Researcher: The target is a DUF427 domain-containing protein from an unclassified Salinisphaera, possibly just one domain of it.

Target sequence: MPDAELQVDQTLTDTGRITLSPIAAVIHVQCGGEAIARSEQALELRETGYPPVIYVPIADVQPGVLGHNPATSHCPFKGDARYYDVTVGEQALPNAAWHYPDPRPELAAIANCVAFYPDPIVIWRE

Starting binder, a 63-residue minibinder: SREEKRRLAELITRAKEEGQEPMFRIYLRMAKRRLSPRALEEVLELLPEKERRAARRILREMQ

The two are predicted to dock like this:
């Protein structure tokens, strides 16, 4: 029976500034009741001074949901970000997800994961 | 409150200065949804000029 105080999945990475930890729960990502992702292998990234971010393996995202977006950015602590449009059901959400495909080595676990901007996207744990 | 606006401006500024573009956009999305247009303008005026210009560009893209 998982709970936050008794997680056996300890922090994968702790640089002082950033911690990366498995989430011992099923993570659902949805928009308007339509499923975007369901994952038992999501990760939580905590960074000093910022709210936590849930990263979901791309393999757990529904096919066809992530579309190309030309935006890029650079974070000195994580690497170069790519951005994606999200299409699910009748909803088209430009620039609604991001991904670090070649992150700094200490964050290698998010290389194949994507994060989503909330609202109207809803992220919840079962 | 005036303190809350200053705190939000500090969060926005730090996110942009540190290259945290997803967080920069998250804070701006939150500000646009939660604040009246006048309150949003007050937050923007608390930003340094460079960050304010970047914020206004992003907010125009959200229209």
């Amino acid at each position: 029976m998982p709970d936050a105080e008794l997680q056996v999945d300890q922090t994968l990475t702790d640089t002082g500034r950033i911690t990366l930890s498995p989430i011992a729960a099923v993570i659902h990502v949805q928009c308007g009741g339509e499923a975007i992702a369901r994952s038992e292998q999501a990760l939580e990234l905590r960074e000093t001074g910022y709210p936590p971010v849930i990263y979901v393996p791309i393999a757990d995202v529904q096919p066809g949901v992530l579309g190309h977006n030309p935006a890029t950015s650079h974070c000195p602590f994580k690497g170069d970000a790519r951005y994606y449009d999200v299409t699910v059901g009748e909803q088209a959400l430009p620039n609604a997800a991001w991904h670090y495909p070649d992150p700094r080595p200490e964050l290698a676990a998010i290389a194949n994961c994507v994060a989503f901007y909330p609202d109207p996207i809803v992220i919840w744990r079962e | 409150s005036r303190e809350e606006k200053r705190r939000l401006a500090e969060l926005i500024t730090r996110a942009k200065e540190e290259g945290q573009e997803p967080m920069f956009r998250i804070y701006l999305r939150m500000a646009k949804r939660r604040l009246s247009p006048r309150a949003l303008e007050e937050v923007l005026e608390l930003l340094p000029e460079k960050e304010r210009r970047a914020a206004r560009r992003i907010l125009r893209e959200m229209q």

Where does it sit?

Modeller: Its first two helices and their connecting loop meet a site with aromatic residues, including target Tyr50, Trp98 and Tyr117, and charged ones, including Arg17 and Asp119. All structures and outcomes here are model predictions, plausible but untested by experiment.

Researcher: Each round edits the template, the best binder so far. First is Glu18→Lys in helix 1, where the glutamate forms a salt bridge with target Arg17 and a hydrogen bond with Tyr50.

Modeller: It underperforms badly in silico, with no reliable placement on the target. A positive side chain probably turns attraction to Arg17 into repulsion.

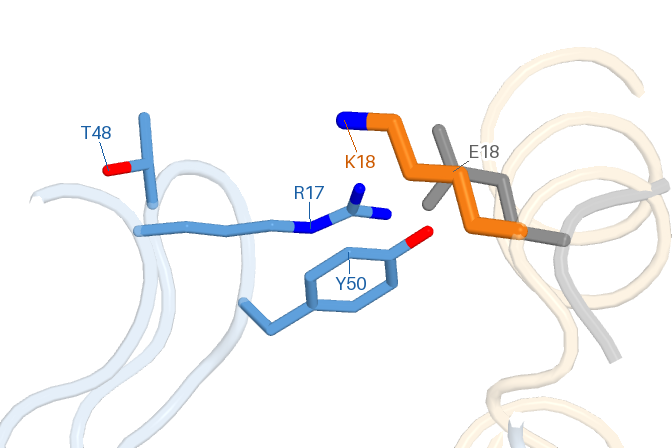
Glu18→Lys near target Arg17, Thr48 and Tyr50, with the old side chain gray, the new one orange and target residues blue. The close-ups each come from a single predicted structure, whose polar contacts are dashed; the discussion ignores those that don't recur across predictions.

Researcher: What about Ile26→Glu? This helix 2 isoleucine rests against target Tyr117 and Pro118.

Modeller: The modelled interaction gets much weaker, and the binder's position becomes uncertain. Burying a charge against those rings is likely costly.

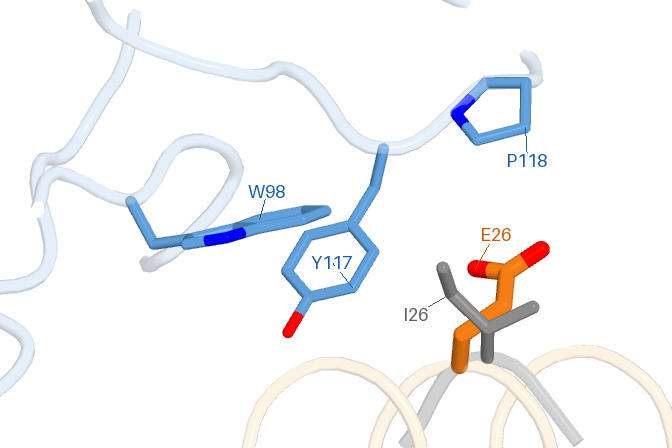
Ile26→Glu with target Trp98, Tyr117 and Pro118.

Researcher: And Glu18→Val, replacing the partner of target Arg17 and Tyr50 again?

Modeller: That is predicted to weaken binding greatly, with no trustworthy pose. Since uncharged valine also fails, losing glutamate's polar bonds seems damaging even without repulsion.

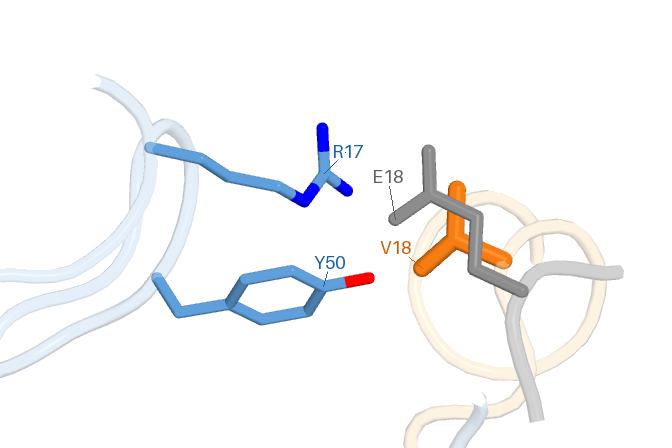
Glu18→Val beside target Arg17 and Tyr50.

Researcher: Glu21→Val changes a residue at the start of helix 2 that lies against target Ser73.

Modeller: It outperforms the template in silico and replaces it. Valine keeps that contact, perhaps suiting it better without a charge. Binder Arg14 also now hydrogen-bonds to the backbone of target Thr48 and leans on Tyr50, though it approaches the similarly charged Arg17.

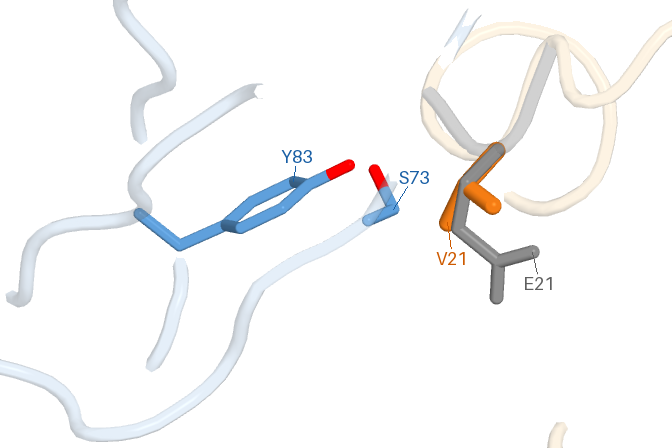
Glu21→Val with target Ser73 and Tyr83.

Researcher: How about Ala15→Tyr with Arg29→His? Ala15 in helix 1 grazes target Tyr50, while Arg29 in helix 2 hydrogen-bonds to the backbone of target Pro118 and Asp119.

Modeller: Together they underperform by a wide margin in silico. Tyr15 still only grazes Tyr50, and His29 touches its partners without the hydrogen bonds. Neighbouring contacts rearrange, and binder Arg33 loses its bond to the Asp119 backbone. Those lost bonds may matter, but this round cannot separate the edits.

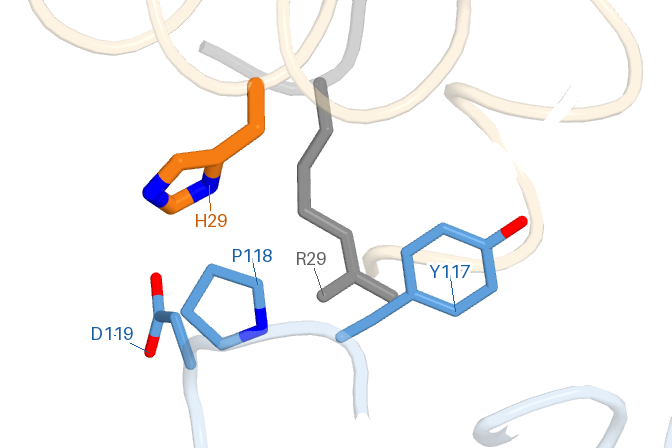
Arg29→His with target Tyr117, Pro118 and Asp119.

Researcher: Take Arg14→Leu in helix 1. The arginine bonds to the target's Thr48 backbone, rests on Tyr50 and sits near Arg17.

Modeller: Predicted binding weakens sharply. Leucine only brushes Tyr50, so a greasy side chain may be a poor match for this partly polar edge.

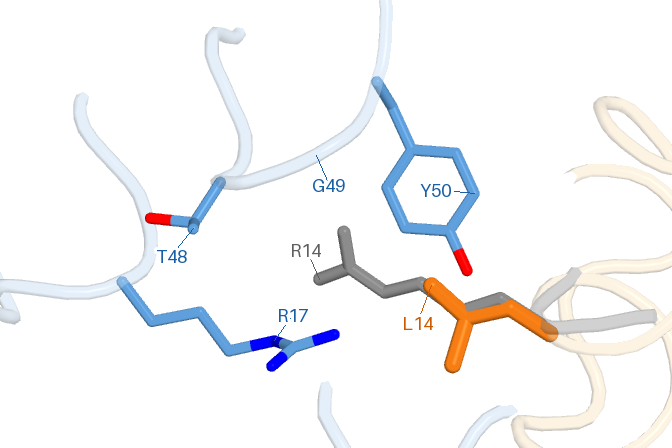
Arg14→Leu near target Arg17, Thr48, Gly49 and Tyr50.

Researcher: What does Pro22→Leu do? This proline, early in helix 2, nestles against target Tyr83, Trp98 and Tyr117.

Modeller: The modelled interaction becomes far weaker, with no dependable binding position. Proline's compact ring probably fits among the aromatics and steadies the start of the helix, where leucine may be too bulky.

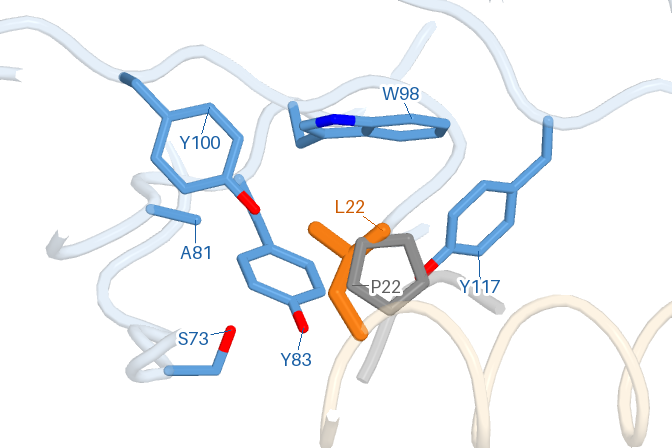
Pro22→Leu among target Tyr83, Trp98, Tyr100 and Tyr117.

Researcher: Glu17→Leu alters a helix 1 residue with no consistent target contact.

Modeller: It underperforms in silico. Leucine makes no lasting contact either, so the contacts don't explain the loss.

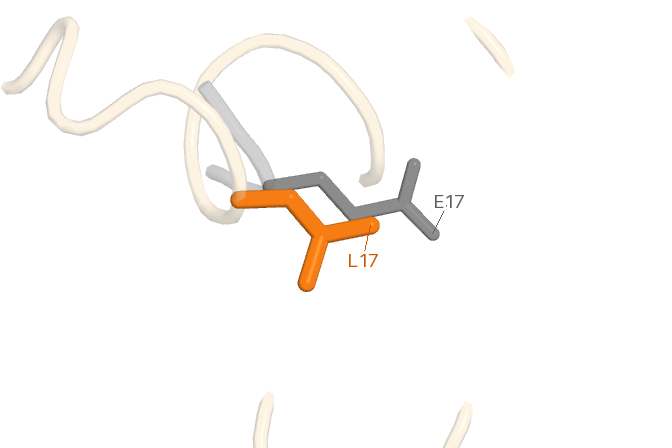
Glu17→Leu, with no target residue close enough to draw.

Researcher: And Ile26→Val, trimming the side chain that meets target Tyr117 and Pro118?

Modeller: This is predicted to weaken binding substantially. Valine reaches Tyr117 but not Pro118, and binder Arg14, Pro22 and Arg33 also lose contacts. Nonpolar character alone seems insufficient here without enough reach.

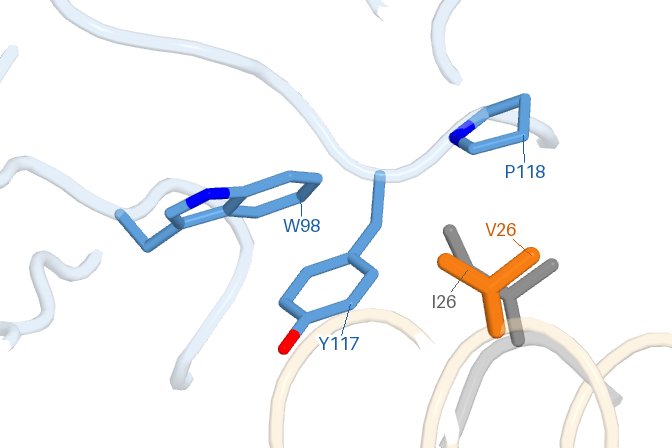
Ile26→Val with target Trp98, Tyr117 and Pro118.

Researcher: In the connecting loop, Gly19→Gln replaces a residue that just skims target His74 and Cys75.

Modeller: The modelled interaction gets stronger, so Gln19 joins Val21 in the template. Glutamine lies against target Pro76, likely adding contact surface that glycine cannot offer.

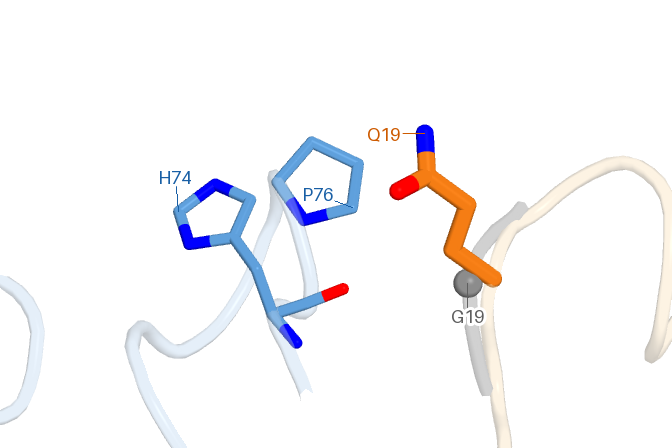
Gly19→Gln with target His74 and Pro76.

Researcher: Consider Ile26→Met with Tyr27→Phe, both in helix 2. Ile26 meets target Tyr117 and Pro118, and Tyr27 now only lightly touches target Gly49, Tyr50 and Pro51.

Modeller: The pair is predicted to strengthen binding, and both carry forward. Met26 keeps isoleucine's partners and reaches target Trp98, while Phe27 settles against Tyr50 and Pro51. Binder Pro22 trades packing on target Tyr117 for a backbone hydrogen bond, and binder Arg29 now lies against that tyrosine. Better nonpolar packing is a plausible cause, though either edit could supply it.

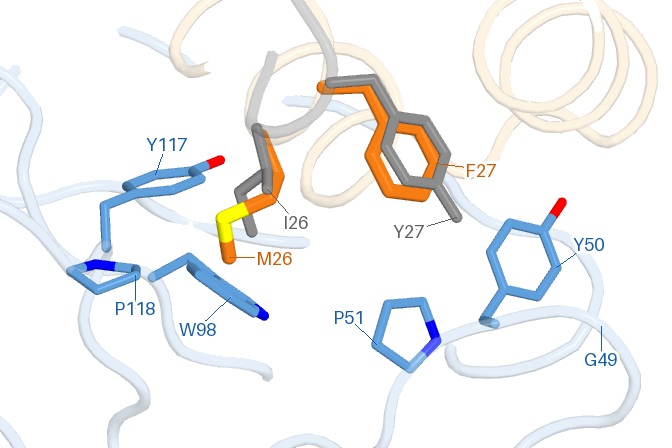
Ile26→Met and Tyr27→Phe with target Tyr50, Pro51, Trp98, Tyr117 and Pro118.

Researcher: What happens with Phe27→Tyr alone, restoring the hydroxyl to the ring against target Tyr50 and Pro51?

Modeller: It performs about equally in silico, and Phe27 stays. Tyrosine touches that patch more lightly at no evident cost. This points to Met26, with its longer, flexible side chain, as the source of the previous gain.

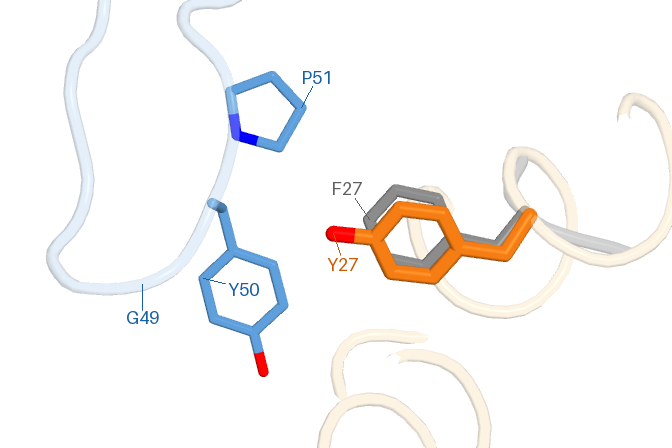
Phe27→Tyr beside target Gly49, Tyr50 and Pro51.

Researcher: How do Gln20→Gly and Val21→Gly fare together? Loop residue Gln20 hydrogen-bonds to target Glu47 and Lys78 and rests on Tyr50, while Val21 meets target Ser73.

Modeller: The modelled interaction gets much weaker. Both glycines make only glancing contacts, and binder Gln19, Met23 and Arg25 lose interactions too. Missing side chains and a floppier backbone could both contribute, and neither edit can be singled out.

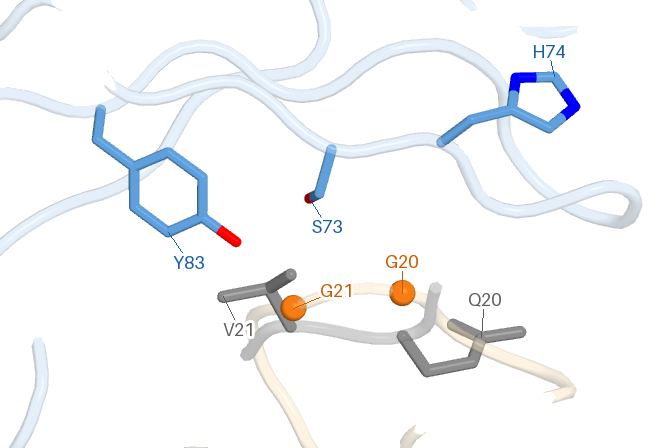
Gln20→Gly and Val21→Gly near target Ser73, His74 and Tyr83, with the old binder laid onto the new pose.

Researcher: Then Arg14→Ser? In this template, the arginine still bonds to the target's Thr48 backbone near Arg17.

Modeller: Predicted binding is essentially unchanged, and Arg14 stays. Serine merely grazes Tyr50, so the hydrogen bond looks dispensable here, perhaps offset by relief from charge repulsion. Leucine lost that bond too, so its penalty may reflect its greasy bulk or the earlier template.

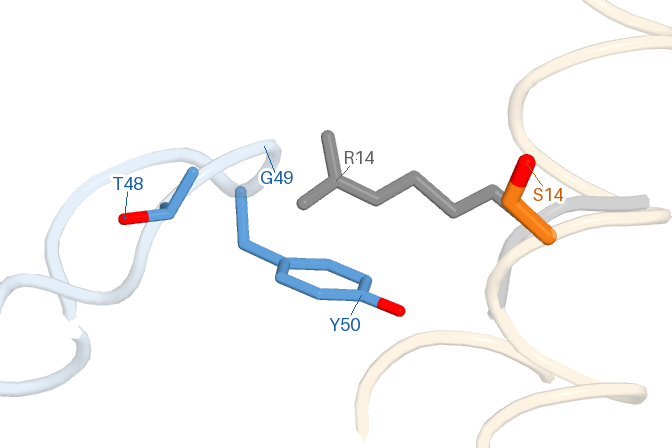
Arg14→Ser with target Thr48, Gly49 and Tyr50.

Researcher: Val21→Ile comes paired with Pro37→Arg. Val21 touches target Ser73, and Pro37 in helix 3 has no regular target contact.

Modeller: The modelled interaction holds level, and neither is kept. Ile21 meets the same serine and Arg37 finds no stable partner, so they apparently add little.

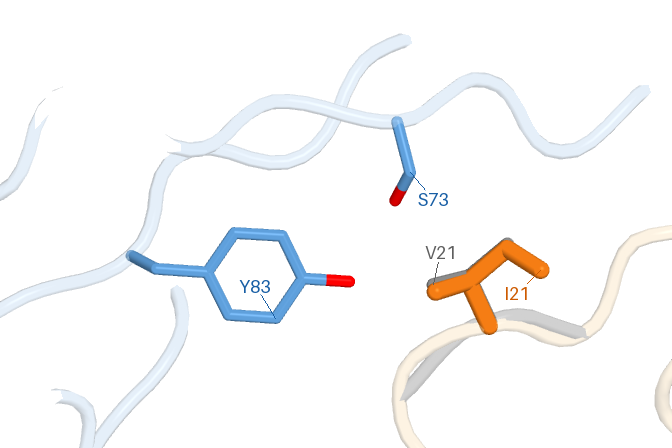
Val21→Ile with target Ser73 and Tyr83.

Researcher: What of Lys5→Leu, at a helix 1 position with no persistent target contact?

Modeller: It matches the template in silico and is not adopted. Leucine also stays clear of the interface, which probably explains the indifference.

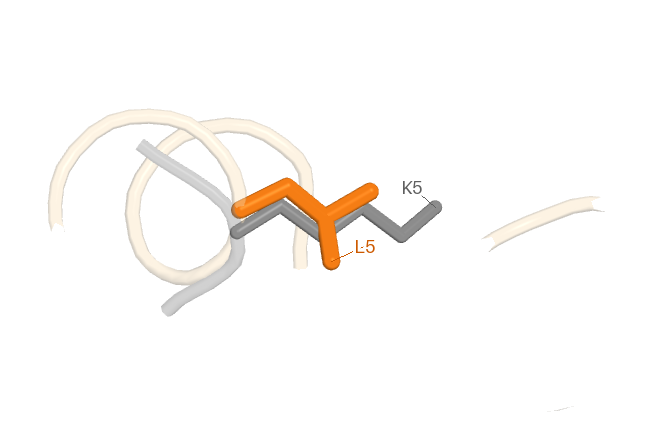
Lys5→Leu, with no target residue within drawing range.

Researcher: Suppose Lys5→Leu, away from the interface, is combined with Val21→Ile, against target Ser73.

Modeller: Predicted binding stays about the same, as does the template. Leu5 gains no partner and Ile21 keeps Ser73, suggesting that either branched side chain suits position 21.

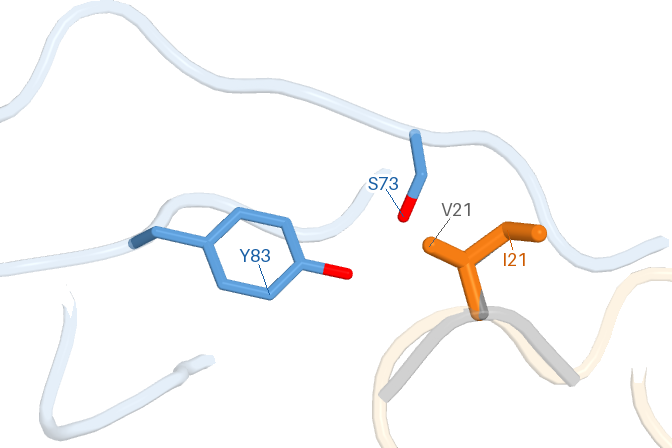
Val21→Ile beside target Ser73 and Tyr83.

Researcher: And Phe27→Tyr with Arg29→His? Phe27 rests on target Tyr50 and Pro51, while Arg29 lies along target Tyr117 and bonds to the Pro118 and Asp119 backbone.

Modeller: This underperforms heavily in silico. Tyr27 makes lighter contact, His29 keeps the backbone bonds but loses Tyr117, and binder Arg25 loses its bond to the backbone of target Asn95. Phe27→Tyr alone is neutral, which implicates histidine. Both His29 designs fare poorly, with or without those backbone bonds, so arginine's reach or its charge near Asp119 may be what counts.

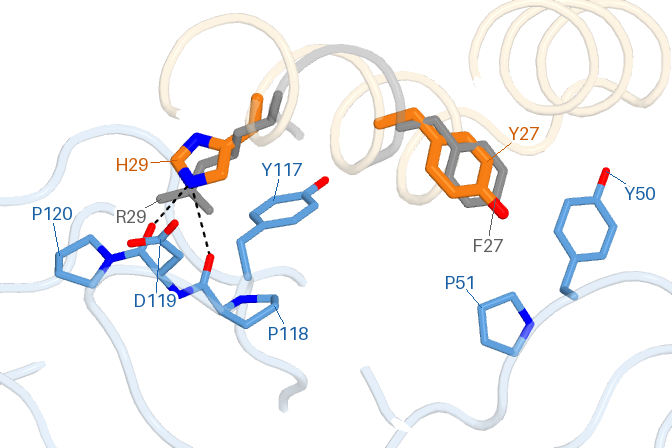
Arg29→His and Phe27→Tyr with target Tyr50, Pro51, Tyr117, Pro118 and Asp119.

Researcher: Which design comes out best overall?

Modeller: The one carrying Gly19→Gln, Glu21→Val, Ile26→Met and Tyr27→Phe. It far outperforms the starting binder in silico, and its interface is predicted with confidence.

Final sequence: SREEKRRLAELITRAKEEQQVPMFRMFLRMAKRRLSPRALEEVLELLPEKERRAARRILREMQ

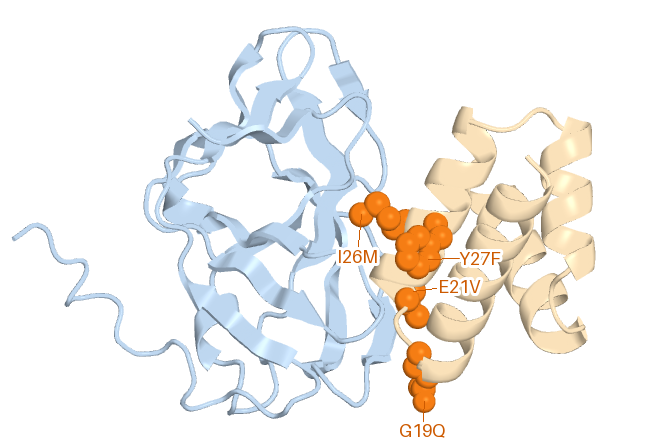
The final complex, with the target pale blue, the binder pale orange and side chains that differ from the start as orange spheres.

Researcher: So what does this target want from a binder?

Modeller: The predictions favor a nonpolar centre with polar anchors around it. In the centre, they prefer compact Pro22 against target Tyr83 and Trp98, and a long nonpolar residue at 26, with methionine spanning target Trp98, Tyr117 and Pro118. Valine or isoleucine suits position 21 beside target Ser73, and phenylalanine or tyrosine suits 27 near target Tyr50 and Pro51.

Around that, they favor acidic Glu18 facing target Arg17, Gln19 against target Pro76, and Arg29 along target Tyr117 to Asp119. Gln20, bonded to target Glu47 and Lys78, looks worth keeping, though it is never changed alone.

They disfavor lysine or valine at 18, glutamate or the shorter valine at 26, histidine at 29, glycines at both 20 and 21, and leucine at 14, 17 or 22. The edits at 5 and 37, away from the interface, bring no predicted gain.